The target is an ArsR family transcriptional regulator from Pseudomonadota. Its binding site is a patch of strands and connecting loops, bordered by helices, and the binder is a nanobody.

Target sequence: MSIERIIQEEARLTILKELMKQPNKALTSEAVRRFLLDFLLIDKPREWVEAQFQYLADLAAVDVIPAGTVKIARLTERGELHLSGHVSIAGVQRPGRV

Starting nanobody: QLQLVESGGGLVQAGGSMRLSCAASGSGITYSSGWHRQAPGKQRELVAAIYDDLPHYDDSVKGRFTISRDNTKNTVYLQMNSLKVEDTAVYYCARSVFEGGGWVSYWGQGTQVTVSS

Modelled complex:
Amino acid sequence: MSIERIIQEEARLTILKELMKQPNKALTSEAVRRFLLDFLLIDKPREWVEAQFQYLADLAAVDVIPAGTVKIARLTERGELHLSGHVSIAGVQRPGRV
Amino acid sequence: QLQLVESGGGLVQAGGSMRLSCAASGSGITYSSGWHRQAPGKQRELVAAIYDDLPHYDDSVKGRFTISRDNTKNTVYLQMNSLKVEDTAVYYCARSVFEGGGWVSYWGQGTQVTVSS
């Protein structure tokens, strides 16, 4: 597995986890970019984050809503089931046992 | 199908305040409303957004700007306090609307905000 794929799979899991924490289970691509930089030291442009949103949307883990210069990802039931370990979404890091 | 018109921009001294308005005409189910800005030679960036009644702010404006809406006037506001020269930009409003089986963004034409020292 390439370093890029490892980073993508970790970022995708992190996105689902951060969405789950929100009262409305949604975040902008800019808020996610900031979180990935500040807490995981993943320094990627917003366009890269939006590509991760699209990957997750193609696998029904999130909905993607355009919002001007950014996009909003909103967690779906299937995305929640990945976080609880009830489904396995390809290309997303496993949520771990705890 | 939705038209957005910004107003309220102009010239203000640093430390001052200004309120922008974005009136919408037309129909559609709105998920998000937001303000974006573009300074000369820079990319347009998000300033503030409201979706599911929750406001979100860029860190550069947090504590100084407040987004709000008045549903009776179909209008979204940006209250800008403690303005800095760095806030000088064209400000655009945007809305995401569900239509035709999908979400679409609509943009206003922009209003100039100039902050002088």

Numbering runs sequentially along each chain, and every mutation is in the binder. At the start, the binder's CDR loops meet target Asn24, Ala26, Thr28 and the hydrophobic surface of Ile65, Pro66 and Ile72, while its framework rests against target Gly68, Thr69 and Val70. All structures and changes in binding described here are computed predictions, not measurements.

Problem: Is aspartate 52 to tyrosine, together with serine 105 to proline, a favourable change?

Solution: No, it is predicted to be strongly unfavourable. In the starting design, binder Asp52 lies against target Asn24, and binder Ser105 hydrogen-bonds to the backbone of target Gly68. Proline has no hydroxyl to offer that bond, but the variant cannot be placed reliably, so the cause is uncertain.

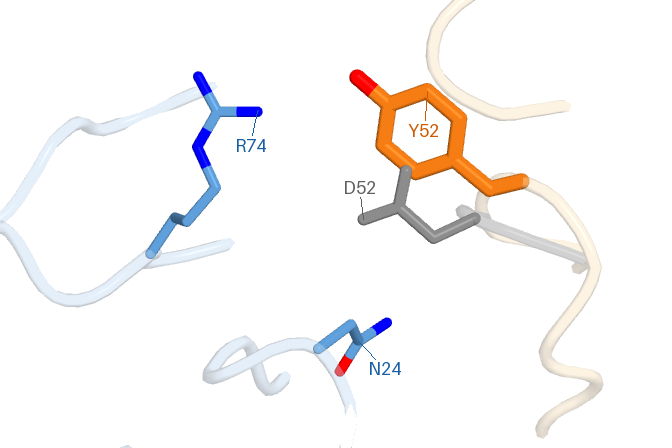
Aspartate 52 to tyrosine, overlaid on the earlier pose, with the old side chain gray, the new one orange, and target Asn24 and Arg74 blue. Here and below, any dashes link polar atoms that lie close in one sampled model; the text counts only contacts that most of the models share.

Problem: Would alanine 94 to valine and serine 96 to glycine be worth keeping?

Solution: No, predicted binding declines sharply. Binder Ala94 only grazes target Gly68, as binder Ser96 does target Ile65 and Pro66. Such light contacts do not explain the loss, and the variant has no dependable pose to inspect.

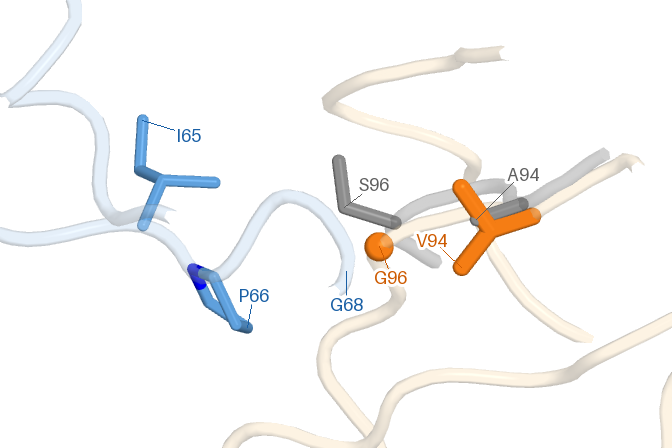
Serine 96 to glycine and alanine 94 to valine, with target Ile65, Pro66 and Gly68.

Problem: What do tyrosine 51 to leucine and aspartate 52 to asparagine do to binding?

Solution: Modelled binding becomes much weaker, with no clear placement. Binder Tyr51 originally spans target Asn24, Ala26, Thr28 and Ile72. Leucine may be too small to cover that surface, although the neighbouring charge disappears too.

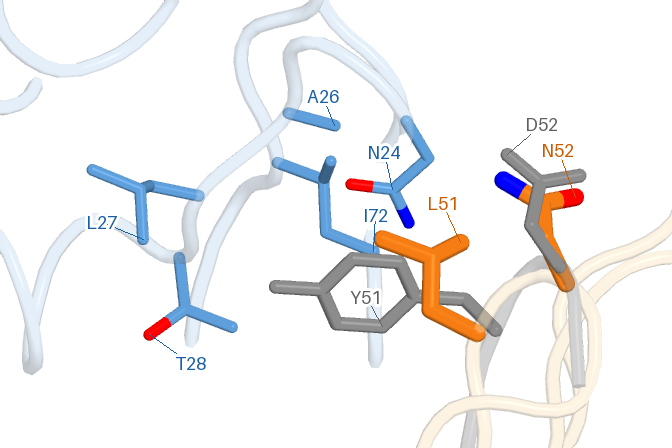
Tyrosine 51 to leucine and aspartate 52 to asparagine, overlaid on the earlier pose, with target Asn24, Ala26, Thr28 and Ile72.

Problem: Does alanine 94 to leucine, with serine 96 to tyrosine, favour binding?

Solution: No, the prediction is far poorer. The small originals sit close to target Ile65, Pro66 and Gly68, where larger side chains may lack room. Without a trustworthy pose, crowding remains a guess.

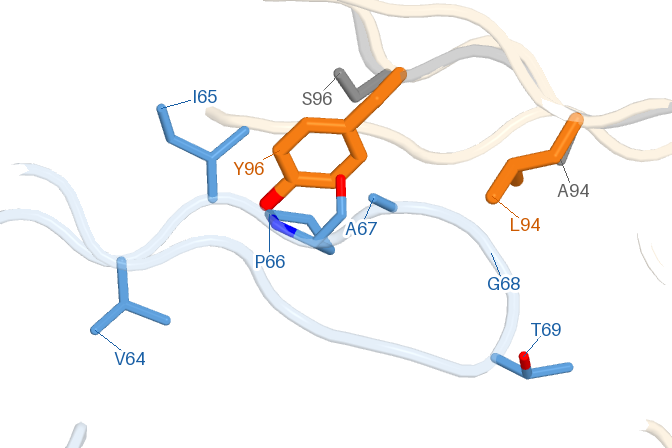
Serine 96 to tyrosine and alanine 94 to leucine, overlaid on the earlier pose, with target Val64 through Thr69.

Problem: Should we keep serine 96 to isoleucine and tryptophan 103 to methionine?

Solution: No, expected binding falls steeply and the pose becomes uncertain. Binder Trp103 rests on target Ile65 and Pro66, which binder Ser96 also skims. A flexible methionine may be a poor substitute for that broad ring.

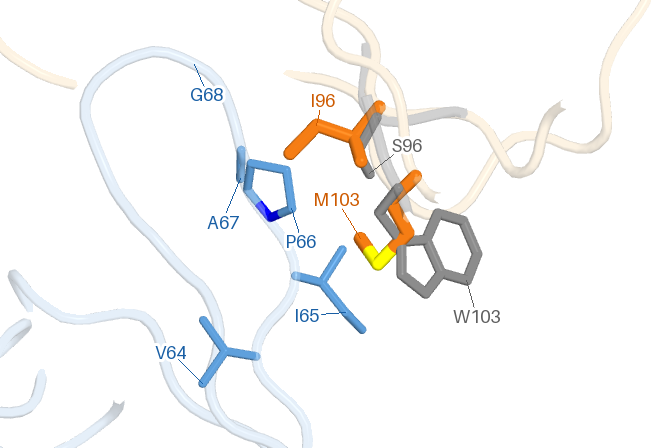
Tryptophan 103 to methionine and serine 96 to isoleucine, overlaid on the earlier pose, with target Ile65 and Pro66.

Problem: What follows from tyrosine 31 to tryptophan and tryptophan 103 to isoleucine?

Solution: Predicted binding weakens greatly, leaving no reliable arrangement. Binder Tyr31 ordinarily meets target Ile65 and Ile72, while binder Trp103 covers target Ile65 and Pro66. Both replacements are hydrophobic, suggesting that shape matters as well.

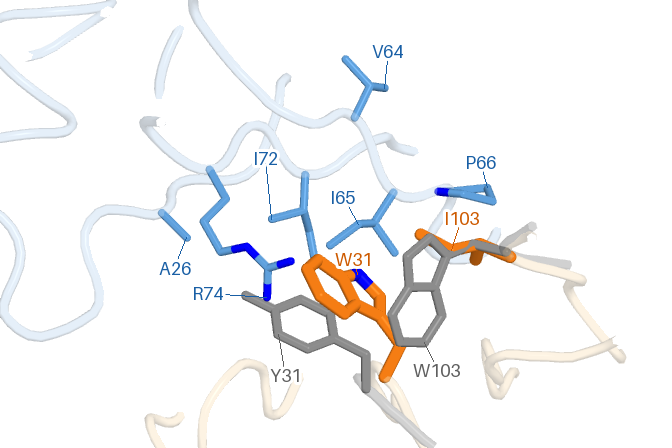
Tyrosine 31 to tryptophan and tryptophan 103 to isoleucine, overlaid on the earlier pose, with target Ile65, Pro66 and Ile72.

Problem: Are alanine 94 to serine and serine 105 to tyrosine favourable?

Solution: No, they are computed to be very harmful. Both positions adjoin target Gly68, and tyrosine probably cannot reproduce the short reach of binder Ser105 to that backbone. The new pose is too doubtful to confirm this.

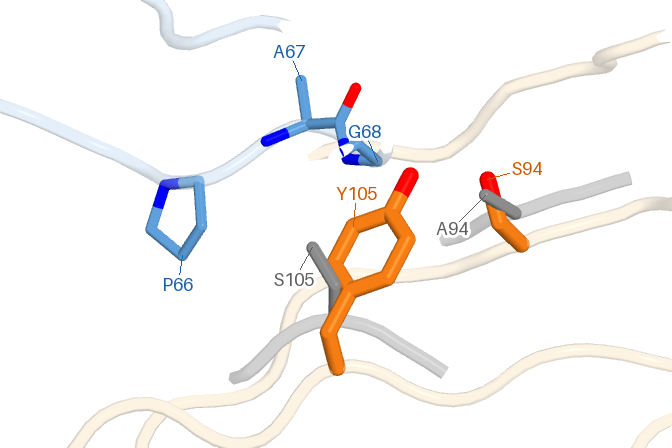
Serine 105 to tyrosine and alanine 94 to serine, with target Pro66, Ala67 and Gly68.

Problem: Would leucine 54 to threonine and tryptophan 103 to valine earn their place?

Solution: No, modelled binding drops heavily, without a settled pose. Binder Leu54 starts against target Pro23 and Asn24. Valine at 103 offers target Ile65 and Pro66 much less surface than tryptophan, though either mutation could contribute.

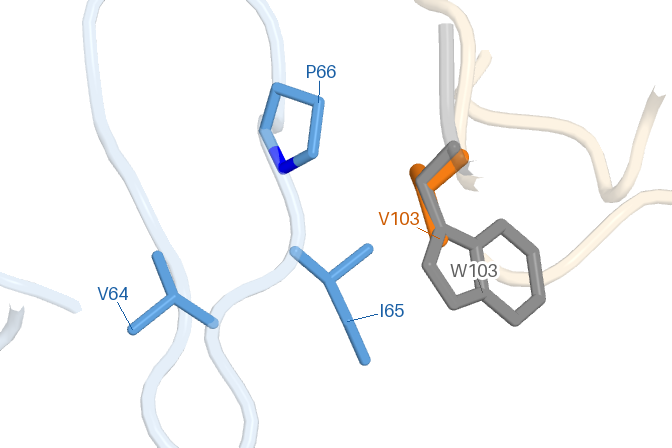
Tryptophan 103 to valine, overlaid on the earlier pose, with target Val64, Ile65 and Pro66.

Problem: How do serine 32 to alanine and tyrosine 51 to tryptophan affect binding?

Solution: Predicted binding becomes much stronger, and both mutations carry forward in the best design so far. Binder Trp51 retains tyrosine's packing against target Ala26, Thr28 and Ile72 but leaves target Asn24, which now hydrogen-bonds to binder Asp52. Binder Ala32, like the serine, only brushes target Ala67 and Ile72. A broader ring and the removal of a hydroxyl may both suit this largely nonpolar surface, but their effects cannot be separated.

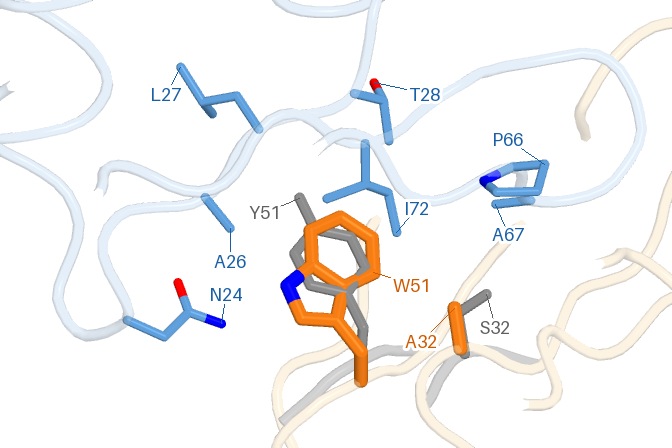
Tyrosine 51 to tryptophan and serine 32 to alanine, with target Asn24, Ala26, Thr28, Ala67 and Ile72.

Problem: Is serine 96 to aspartate, with tryptophan 103 to arginine, a helpful change?

Solution: No, it is predicted to be highly unfavourable, with no convincing pose. In the best design so far, binder Ser96 hydrogen-bonds to the backbone of target Pro66, and binder Trp103 covers target Ile65 and Pro66. Burying charges against this nonpolar patch is probably costly.

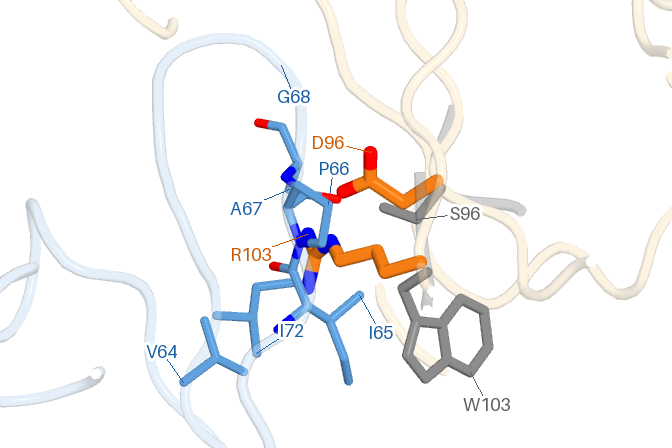
Tryptophan 103 to arginine and serine 96 to aspartate, overlaid on the earlier pose, with target Ile65 and Pro66.

Problem: Are tryptophan 51 to glutamine and valine 104 to leucine worth adopting?

Solution: No, computed binding declines greatly and placement is unclear. Binder Val104 hardly reaches target Pro66, so the likelier cause is replacing the ring against target Ala26, Thr28 and Ile72 with a flexible, polar side chain.

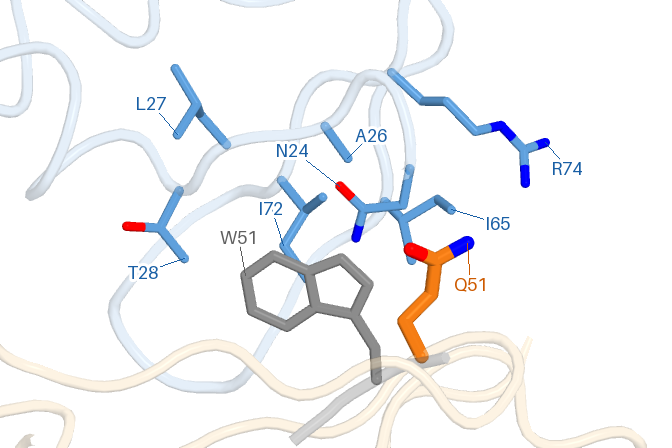
Tryptophan 51 to glutamine, with target Ala26, Thr28 and Ile72.

Problem: What consequence do leucine 54 to threonine and histidine 56 to phenylalanine have?

Solution: Binding is predicted to strengthen, and both mutations join the best design so far. Binder Thr54 keeps leucine's contact with target Asn24. Binder His56 has no steady partner, whereas Phe56 settles against target Ala26, Thr28 and Ile72, plausibly a good home for a nonpolar ring.

The pose also shifts. Binder Trp51 leaves target Thr28 and gains target Ile65 and Arg74, binder Ala32 closes on target Ala67, and binder Tyr31 loses its packing against target Ile65 and Ile72. The gain belongs to the pair of mutations and may partly reflect this rearrangement.

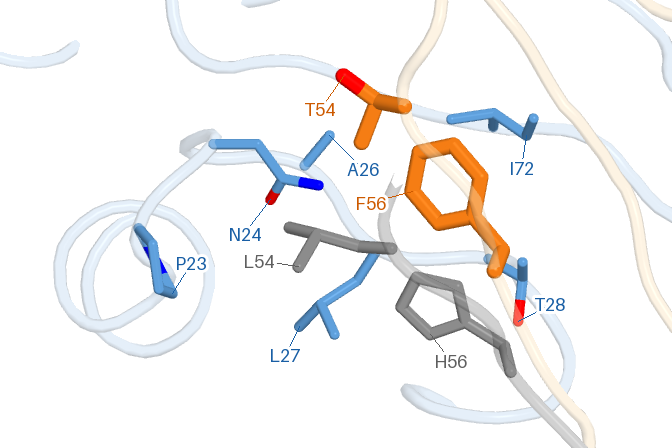
Histidine 56 to phenylalanine and leucine 54 to threonine, with target Asn24, Ala26, Thr28 and Ile72.

Problem: Do tyrosine 31 to methionine and aspartate 52 to tyrosine favour binding?

Solution: No, the prediction is much worse. In the best design so far, binder Asp52 forms a salt bridge with target Arg74, which the neutral tyrosine scarcely touches. Binder Met31 gains packing against target Ile65, but binder Ala32 loses its own against target Ala67. The missing charge pair is a plausible cause.

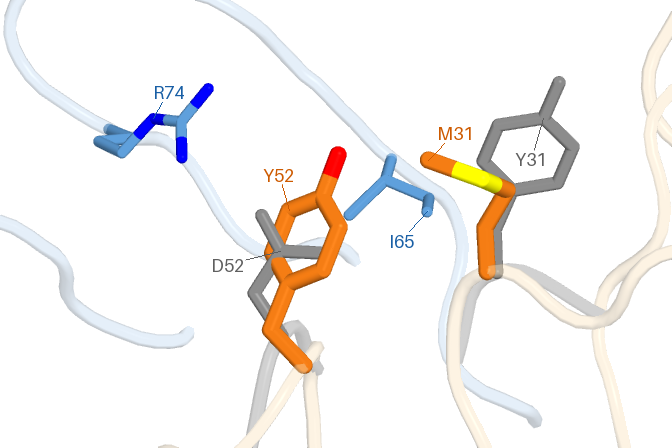
Aspartate 52 to tyrosine and tyrosine 31 to methionine, with target Ile65 and Arg74.

Problem: Would you keep aspartate 52 to leucine and tryptophan 103 to phenylalanine?

Solution: No, expected binding declines sharply. Binder Phe103 still meets target Ile65 and Pro66, and binder Tyr31 regains target Ile65, but leucine cannot form the salt bridge to target Arg74. That points toward the lost charge, without clearing the smaller ring of blame.

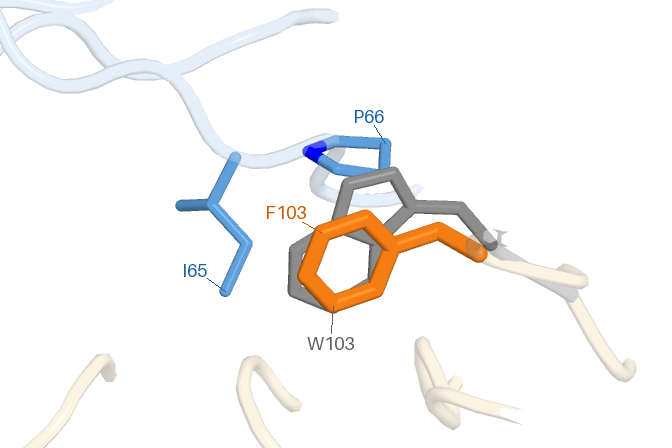
Tryptophan 103 to phenylalanine, with target Ile65 and Pro66.

Problem: What happens with threonine 54 to glutamate and phenylalanine 56 to glutamine?

Solution: Modelled binding becomes far weaker, and the pose moves. Binder Glu54 loses target Asn24, while binder Gln56 meets target Ile6 instead of Ala26, Thr28 and Ile72. The salt bridge to target Arg74 and binder Ala32's packing against target Ala67 also vanish, suggesting that these polar replacements cannot hold CDR2 in place.

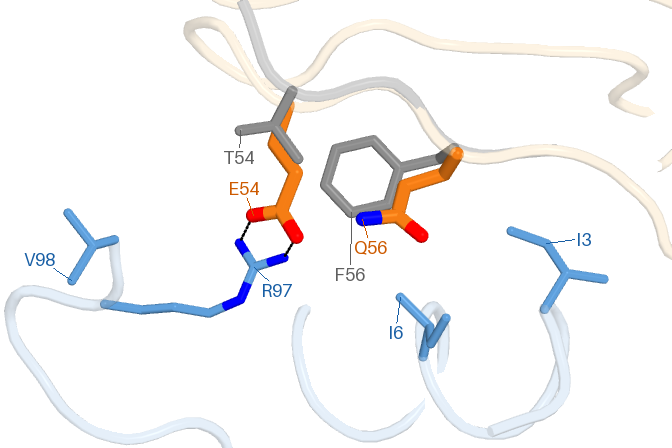
Phenylalanine 56 to glutamine and threonine 54 to glutamate, with the old binder overlaid on the new pose and target Ile3, Ile6, Arg97 and Val98.

Problem: Is tyrosine 31 to phenylalanine, with tryptophan 103 to methionine, beneficial?

Solution: No, it is predicted to be very unfavourable and gives no credible pose. Binder Tyr31 only skims target Ile65, so suspicion falls mainly on removing the tryptophan ring from target Ile65 and Pro66.

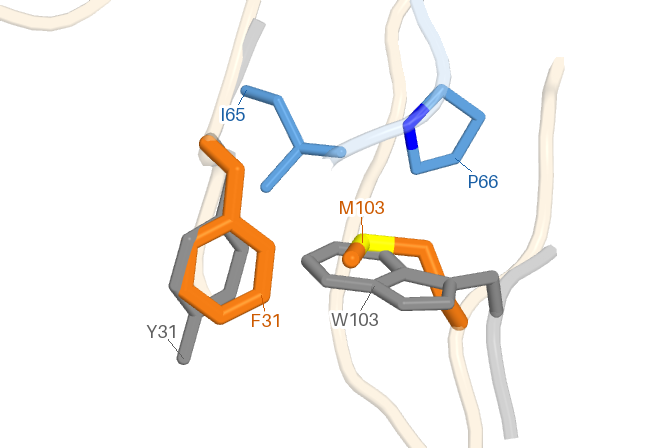
Tryptophan 103 to methionine and tyrosine 31 to phenylalanine, overlaid on the earlier pose, with target Ile65 and Pro66.

Problem: Should tyrosine 31 to asparagine and threonine 54 to proline be adopted?

Solution: No, computed binding falls a long way. Binder Tyr31 contacts target Ile65 only lightly, while binder Thr54 lies against target Asn24. Proline restricts the backbone and might distort CDR2, though no reliable structure shows this.

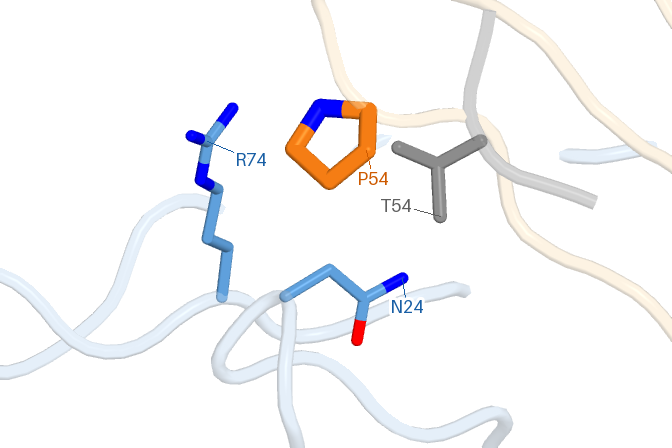
Threonine 54 to proline, with target Asn24 and Arg74.

Problem: How does binding respond to tryptophan 51 to tyrosine and phenylalanine 56 to valine?

Solution: It is predicted to weaken greatly, in a different pose. The original rings together cover target Ala26, Thr28, Ile65, Ile72 and Arg74. Binder Tyr51 instead lies against target Leu40 and hydrogen-bonds to its backbone, while binder Val56 meets target Ile3. The smaller pair apparently cannot anchor the original arrangement.

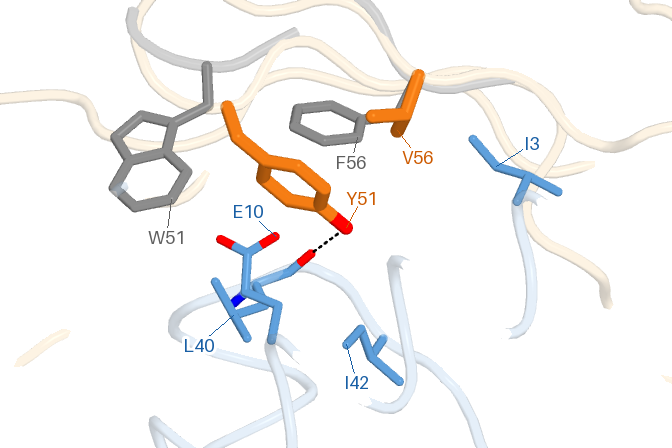
Tryptophan 51 to tyrosine and phenylalanine 56 to valine, with the old binder overlaid on the new pose and target Ile3 and Leu40.

Problem: Are alanine 32 to valine and aspartate 52 to phenylalanine favourable?

Solution: No, predicted binding is weaker. Binder Val32 reaches target Ile65 as well as Ala67, and binder Tyr31 regains target Ile65. However, binder Phe52 gives up the salt bridge without finding a steady partner, and binder Trp107 loses target Thr69. The added packing seems insufficient to compensate.

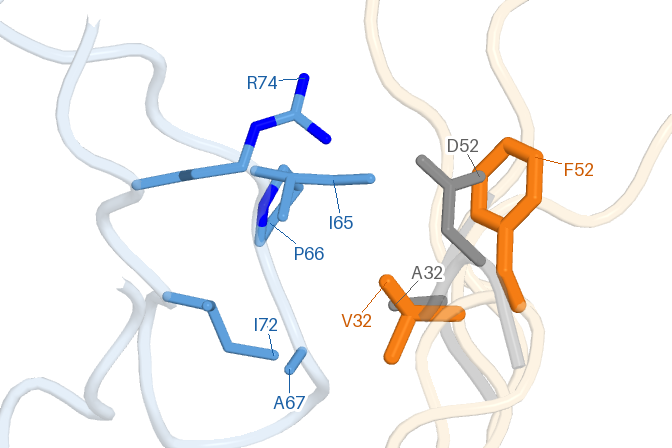
Alanine 32 to valine and aspartate 52 to phenylalanine, with target Ile65, Ala67 and Arg74.

The best design overall combines serine 32 to alanine, tyrosine 51 to tryptophan, leucine 54 to threonine and histidine 56 to phenylalanine. Its predicted binding is far better than the start's, with moderate confidence in the interface.

Final nanobody: QLQLVESGGGLVQAGGSMRLSCAASGSGITYASGWHRQAPGKQRELVAAIWDDTPFYDDSVKGRFTISRDNTKNTVYLQMNSLKVEDTAVYYCARSVFEGGGWVSYWGQGTQVTVSS

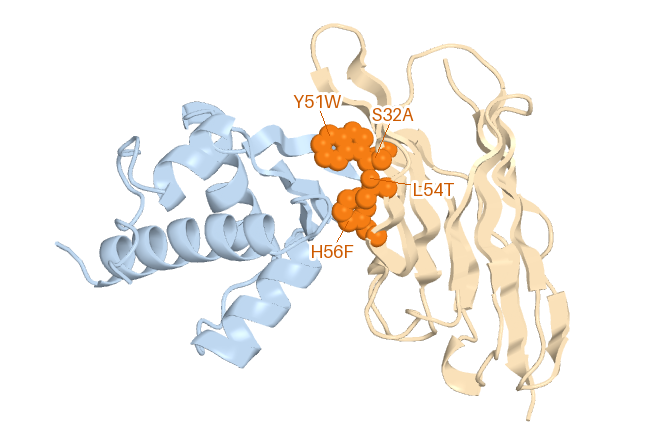
The final complex, with the target pale blue, the binder pale orange and side chains that differ from the start as orange spheres.

For this target, the predictions favour broad aromatic side chains across the strands: binder Trp51 against target Ile65, Ile72 and Arg74, binder Phe56 against target Ala26, Thr28 and Ile72, and binder Trp103 against target Ile65 and Pro66. They also favour an aspartate at binder position 52 to pair with target Arg74.

Around these, the preferred residues are compact: binder Ala32 beside target Ala67, binder Thr54 beside target Asn24, and binder Ser96 bonding to the backbone of target Pro66. The binder's framework residues His36, Arg44, Leu46 and Trp107 hold target Gly68 through Val70, although alternatives there are untested.

Because the mutations come in pairs, advice about any single position is an inference. With that caution, the predictions favour designs that avoid shrinking the aromatic anchors or making them polar, neutralising position 52, adding bulk at 94, 96 or 105, or putting proline at 54 or 105.